# Fitting a minibinder to a tail fiber assembly protein

A tyrosine on a short helix, flanked by a methionine and two acidic residues, marked the site on this target, a tail fiber assembly protein from Enterobacterales. All structures and binding outcomes here were predicted, with no experiment behind them.

Target sequence: MMNYIFSAKSNAFYPVSMQADYEEAGSWPSDGIEVSDDDFNLYSGYPPEGKILSADKNGLPVWVDKPAPSKEQLIAEAESTRELNISTALQSISLLQLKLQAGRKLTDAQSAQVNSVLDYVDALEAVDTSKAPDITWPVGP

Starting minibinder, 93 residues: GSKLRRKAKVLFHEQEILIQRLYQEEGNNPEEKKLLKQMEEELGKYRELYEEIREREDDDDDDEEEEELEELAEILKSQMQQLESVIEKAKSQ

This is the structural model for those sequences.
Amino acid sequence: MMNYIFSAKSNAFYPVSMQADYEEAGSWPSDGIEVSDDDFNLYSGYPPEGKILSADKNGLPVWVDKPAPSKEQLIAEAESTRELNISTALQSISLLQLKLQAGRKLTDAQSAQVNSVLDYVDALEAVDTSKAPDITWPVGP
Amino acid sequence: GSKLRRKAKVLFHEQEILIQRLYQEEGNNPEEKKLLKQMEEELGKYRELYEEIREREDDDDDDEEEEELEELAEILKSQMQQLESVIEKAKSQ
Repeated sequence: MMNYIFSAKSNAFYPVSMQADYEEAGSWPSDGIEVSDDDFNLYSGYPPEGKILSADKNGLPVWVDKPAPSKEQLIAEAESTRELNISTALQSISLLQLKLQAGRKLTDAQSAQVNSVLDYVDALEAVDTSKAPDITWPVGP
Repeated sequence: GSKLRRKAKVLFHEQEILIQRLYQEEGNNPEEKKLLKQMEEELGKYRELYEEIREREDDDDDDEEEEELEELAEILKSQMQQLESVIEKAKSQ
């Protein structure tokens, strides 16, 4: 007796013990294939390095190589990197910003530090992320 | 069990599936956005079931059934909080 099915459409395992519950809800997968407990334990666990769970041509679970990122994903990652670098750079001078807001003067060294960070942020904002992954990132201070 | 407990059981398993898929994604991509949308829809189903349980509690004279419904409501609330936390972590990444 098999305790689990695998659905290629949902890329997930379902316990056979819940079939009646799922059928009452109208969402039991129609493409499910029974799998052994050994296959369930193997493929429901943490994937091997560089692998993701998929279905083979017969609808059974298999480990496949992670797909290469799409251009859209590479751009989104570059945008996230840019925002993180900007946030981190601005945080590094946040105490100096508070001093200015409180009406205090900065030393010459502190003013140079602020300007260096602002120049770096300007360079980050100028990065064209549509060219990901071919981006030369500015180097921070 | 009751029909409400059976509905909750399906939702709990669907949550496990969605969370497992999300952990296989490596960040901000179209599949992760799709999964997060599905997770928000699942939260909607939890809220509806929670309200249904609360309505049943208010109308029920049976102390034993009321106690069972209260237990189910607490379990549901805990699962909703878990799903909300996973969504918030994913959005903050």

That tyrosine, target Y22, met V10, H13 and E14 on the binder's first helix. Binder R6 and K9 faced the target's acidic patch at D21 and E24, while binder I17 lay against target strand residues A12 and Y14. Each mutant was built on the best design so far, the baseline, and compared with it.

## 1. E14D

The E14D mutant was predicted to bind much more strongly than the starting design and became the baseline. In helix 1, the glutamate had simply rested against target Y22. Aspartate, one methylene shorter, kept that contact and added a hydrogen bond, probably because its carboxylate sat better against the tyrosine hydroxyl. Binder Y23 also settled against target Y46.

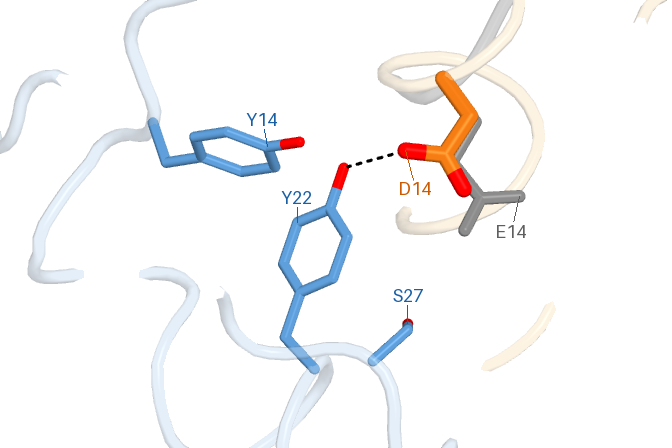
E14D, with the old side chain in gray, the new one in orange, and target Y14, Y22 and S27 in blue. The close-ups each come from a single predicted structure, whose polar contacts are dashed; the text goes by what most predictions agree on, which may be fewer bonds.

## 2. L36H

For L36H, the predicted outcome was a large loss of affinity. Neither side chain at this helix 2 position held a target contact. Elsewhere, binder H13 gained packing against target Y22, and binder Y23 left target Y46. A polar ring replacing leucine may have disturbed the binder's own packing.

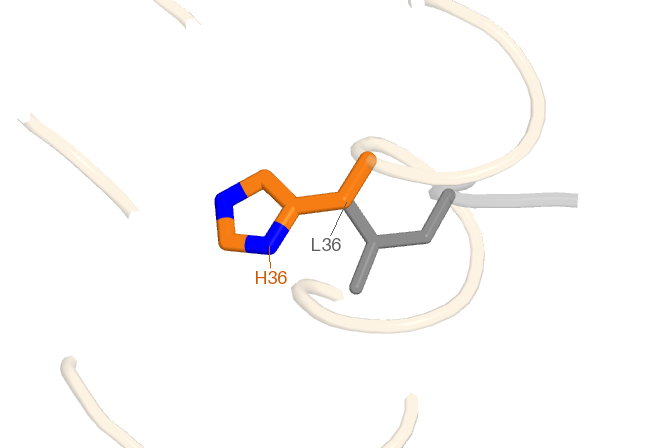
L36H, with no target residue close enough to draw.

## 3. E31L

E31L likely disfavored complex formation in the model and was dropped. The swap traded a negative charge in helix 2 for a hydrophobic group, but neither engaged the target, so the contacts offered no explanation.

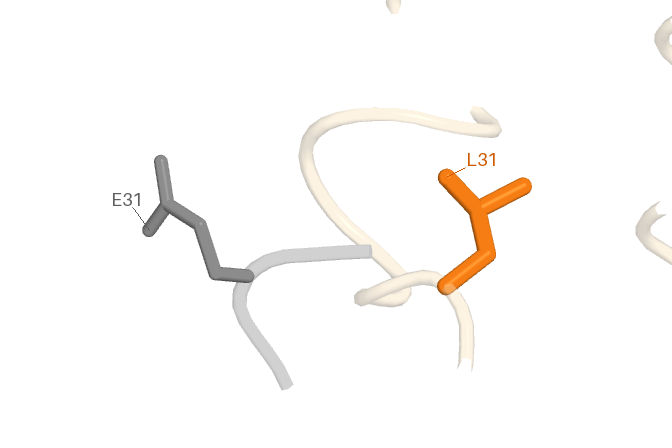
E31L, with the old binder laid onto the new pose and no target residue nearby.

## 4. N28F

With N28F, the modelled complex appeared far less stable than the baseline. This loop asparagine had leaned on target A76, and with phenylalanine the binder could no longer be placed reliably. The ring may have been too bulky, or the loop may have needed a residue better suited to turns.

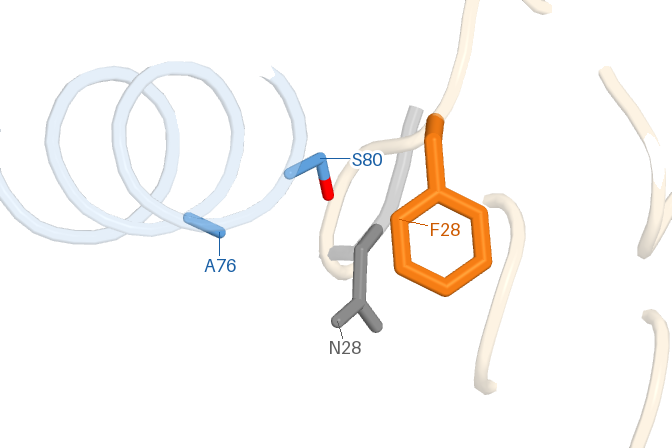
N28F beside target A76 and S80.

## 5. R6S/H13F/I17V

Against the baseline, R6S/H13F/I17V was predicted to be much the weaker binder, and it had no dependable pose. All three swaps fell on the binding face of helix 1. Binder R6 had touched target D21 and paired with E24. Binder H13 had nestled among target Y14, P15 and M18 while hydrogen bonding to Y22, and binder I17 had covered target A12 and Y14. A charge, a hydrogen-bonding ring and some hydrophobic reach disappeared together, so the blame could not be divided.

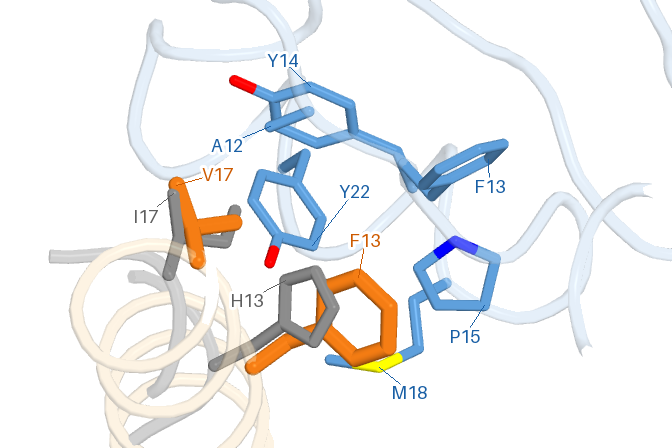
H13F and I17V with target A12, F13, Y14, P15, M18 and Y22.

## 6. K3R/R21N

The K3R/R21N mutant seemed, as computed, to bind more strongly than the baseline, and both helix 1 swaps were kept. Position 3 only grazed target E24 with either side chain. Binder R21 had merely brushed target S10, whereas the compact asparagine amide hydrogen bonded to its backbone. Binder Q24 also came against target I52 and bonded to the L53 backbone.

In exchange, binder Q20, Y23 and E26 lost their respective contacts with target S44, Y46 and K66. The contacts pointed toward R21N, although neither swap was tested alone.

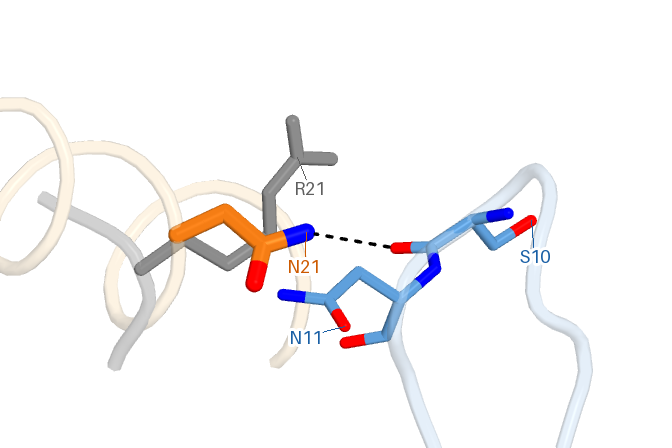
R21N beside target S10 and N11.

## 7. K9R/Q20K/N28D

The prediction for K9R/Q20K/N28D was a gain of affinity, making it the new baseline. In helix 1, R9 kept the lysine's salt bridge to target D21 but gave up its contact with target M18. Binder K20 restored the hydrogen bond to the target S44 backbone, a natural job for a long, flexible donor. Loop position 28 skimmed target Q73 both before and after.

Binder N21 also gained a hydrogen bond to target N11, and the binder's backbone bond to target Q73 passed from G27 to E26. The credit belonged to the three swaps as a set.

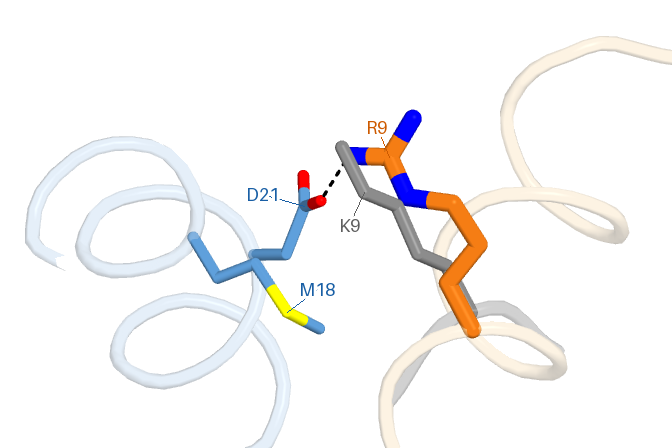
K9R beside target M18 and D21.

## 8. A73I/Q81K

A73I/Q81K was expected to disfavor complex formation and was set aside. Both positions lay in helix 3, without lasting target contacts. Binder Q24 gained packing on target L53 and binder N29 bonded to target S80, while the hydrogen bonds to target N11 and Q73 were lost. Any effect was presumably indirect.

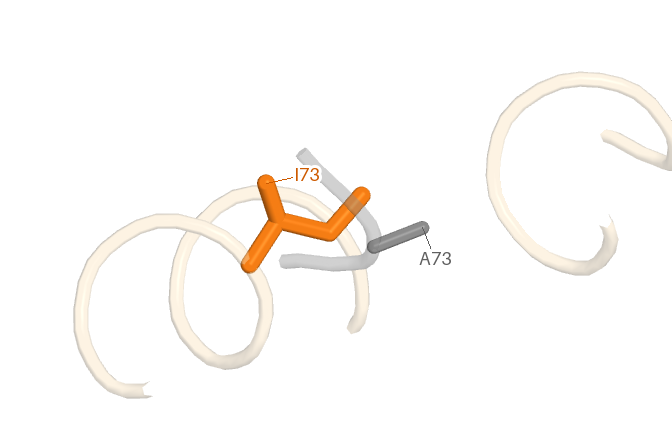
A73I, with the old binder laid onto the new pose and no target residue nearby.

## 9. L36H/A90L

Carrying L36H/A90L, the modelled complex appeared about as stable as the baseline, which stayed in place. Neither position, in helices 2 and 3 respectively, engaged the target. Binder N21 lost its hydrogen bond to target N11 at no evident net cost.

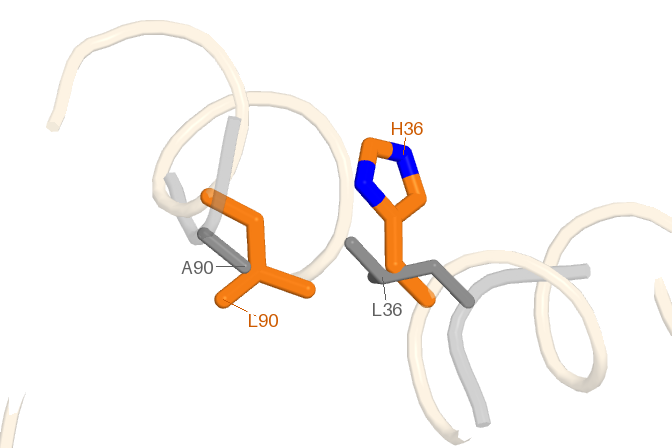
L36H and A90L, with no target residue close enough to draw.

## 10. E26L/Y46F/D58E

Compared with the baseline, E26L/Y46F/D58E was predicted to be a far weaker binder. Binder loop residue E26 had formed a salt bridge with target K66 in this baseline and, through its backbone, a hydrogen bond to target Q73. Leucine held neither. The bond to target N11 also went, though binder Q24 gained packing on target L53.

Losing the loop's attachment was a plausible cause. Still, the two helix 2 swaps could have contributed without contacting the target.

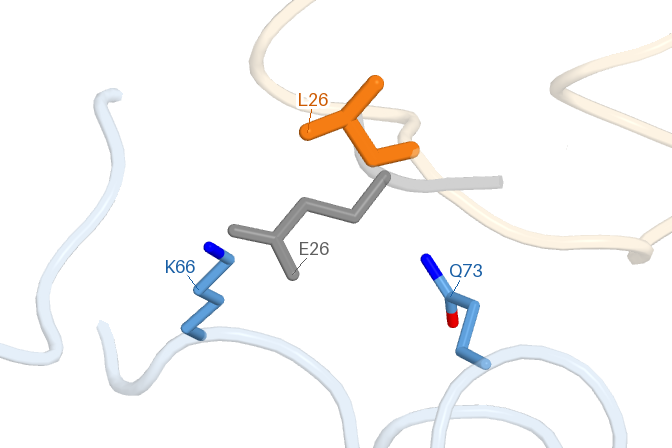
E26L with target K66 and Q73.

## 11. V10S/Q24M

The V10S/Q24M mutant seemed in the model to bind far less strongly than the baseline, and its placement was uncertain. In helix 1, V10 had fitted against target D21 and Y22, and serine offered less nonpolar surface. Binder Q24 had touched target I52 and bonded to the L53 backbone, a bond methionine was poorly equipped to replace. Either change could have mattered.

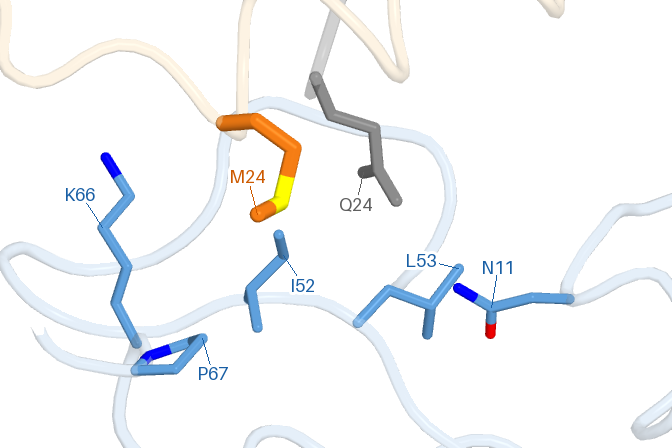
Q24M among target N11, I52, L53, K66 and P67.

## 12. K34I

For K34I, the prediction was essentially no change in affinity, and the swap was not kept. Neither lysine nor isoleucine at this helix 2 position held onto the target. Binder Q24 picked up packing against target L53 without apparent benefit.

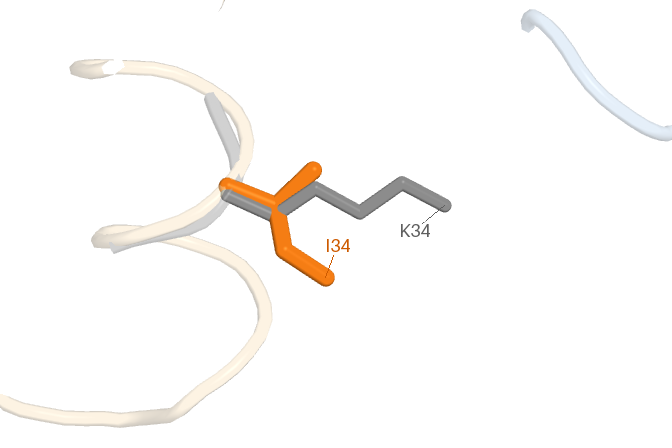
K34I, with no target residue in drawing range.

## 13. A8V/L36H/D61H

A8V/L36H/D61H was computed to disfavor complex formation strongly. The positions, in helix 1, helix 2 and a loop, had no persistent target contacts before or after. The hydrogen bonds from binder N21 to target N11 and from the binder E26 backbone to target Q73 disappeared, perhaps through a shift within the binder's fold.

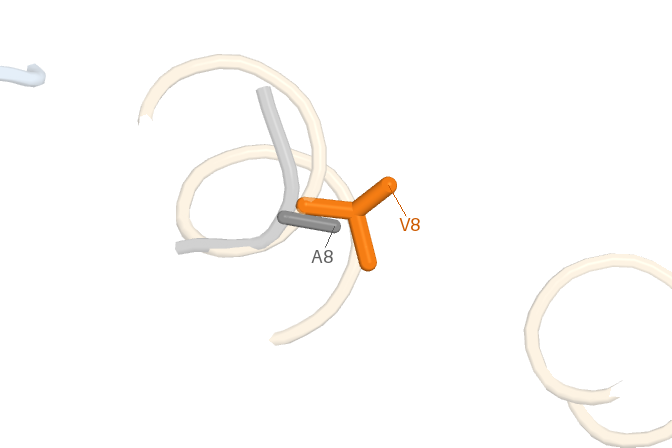
A8V, with no target residue close enough to draw.

## 14. V10S/I17W/E26D

With V10S/I17W/E26D, the predicted complex appeared far less stable than the baseline and had no trustworthy geometry. In helix 1, serine again trimmed the side chain facing target D21 and Y22, while tryptophan put a large ring where isoleucine had fitted target A12 and Y14. In the loop, aspartate kept the charge but shortened the reach toward target K66. Any of these might have hurt.

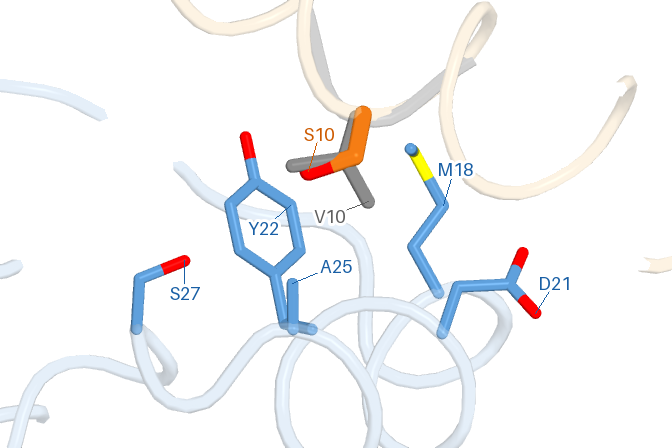
V10S, with the mutant laid onto the earlier pose beside target M18, D21, Y22, A25 and S27.

## 15. R9K/V10I/D14V

Versus the baseline, R9K/V10I/D14V was expected to be much the weaker binder, and no convincing pose emerged. Of these helix 1 swaps, R9K looked mildest, since lysine had paired with target D21 earlier. Isoleucine added bulk against target D21 and Y22, and valine at 14 could not hydrogen bond to Y22. A poorer fit around the tyrosine seemed likely, though no swap was isolated.

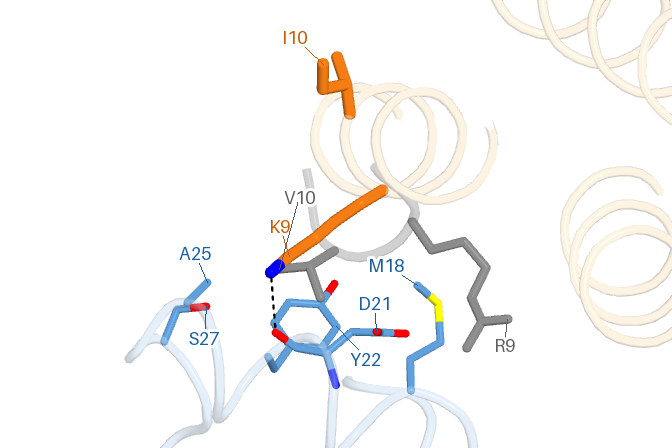
R9K and V10I with target M18, D21, Y22, A25 and S27.

## 16. L36H

Tried alone on the current baseline, L36H was predicted to bind less strongly. Position 36 again stayed clear of the target, and binder N21 lost its bond to target N11. That bond was also missing in the neutral L36H/A90L mutant, so it could hardly explain the decline. Because the two mutants shared a baseline, A90L appeared to have offset the histidine's cost, by a route the contacts did not reveal.

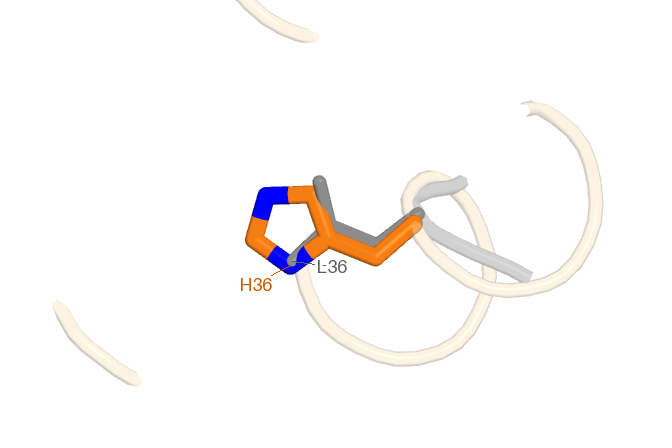
L36H, with no target residue in drawing range.

## 17. V10Y

V10Y was predicted to disfavor complex formation by a wide margin. Valine in helix 1 had sat against target D21 and Y22, whereas tyrosine found no stable contact and the binder adopted a different pose. The space probably could not accept an aromatic ring.

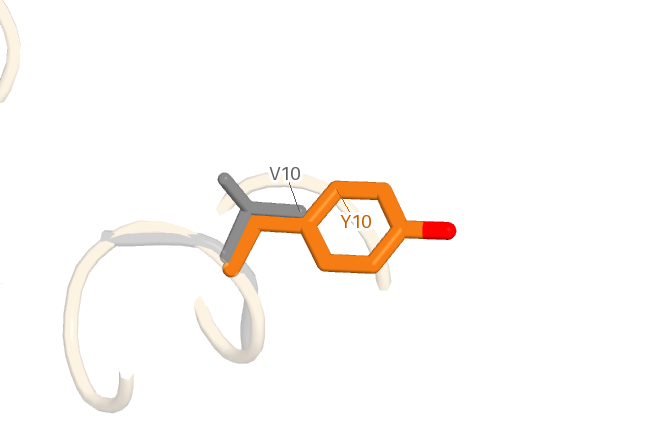
V10Y, with the old binder laid onto the new pose and no target residue nearby.

## The final design and what the target wanted

The best design was mutant 7, which carried K3R/K9R/E14D/Q20K/R21N/N28D. It had a confidently modelled interface and was predicted to bind far better than the start.

Final sequence: GSRLRRKARVLFHDQEILIKNLYQEEGDNPEEKKLLKQMEEELGKYRELYEEIREREDDDDDDEEEEELEELAEILKSQMQQLESVIEKAKSQ

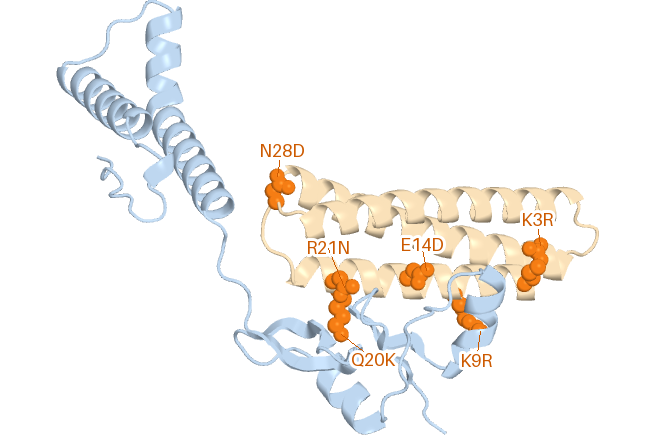
The whole final complex, with the target in pale blue, the binder in pale orange and side chains that differ from the start as orange spheres.

The predictions favored an interface carried by helix 1 and fitted closely around target Y22. There the binder did best with a short hydrogen-bond acceptor, D14, a ring able both to pack and to hydrogen bond, H13, and a small hydrophobic side chain, V10. The single swaps at 14 and 10 gave the cleanest evidence, while the other helix 1 preferences rested on contacts and combined swaps.

Near the start of that helix, the models favored positive charges, R6 and R9, opposite target E24 and D21. Farther along they favored a medium aliphatic residue, I17, over target A12 and Y14, followed by the donors K20, N21 and Q24 for the target backbone at S44, S10 and L53. In the adjoining loop, binder E26 supplied a negative charge for target K66.

The predictions argued against aromatic bulk at binder positions 10 and 28, and every mutant that altered V10, I17 or E26 fared much worse. Swaps away from the interface, such as E31L and L36H, also cost predicted affinity, so the supporting helices deserved care too.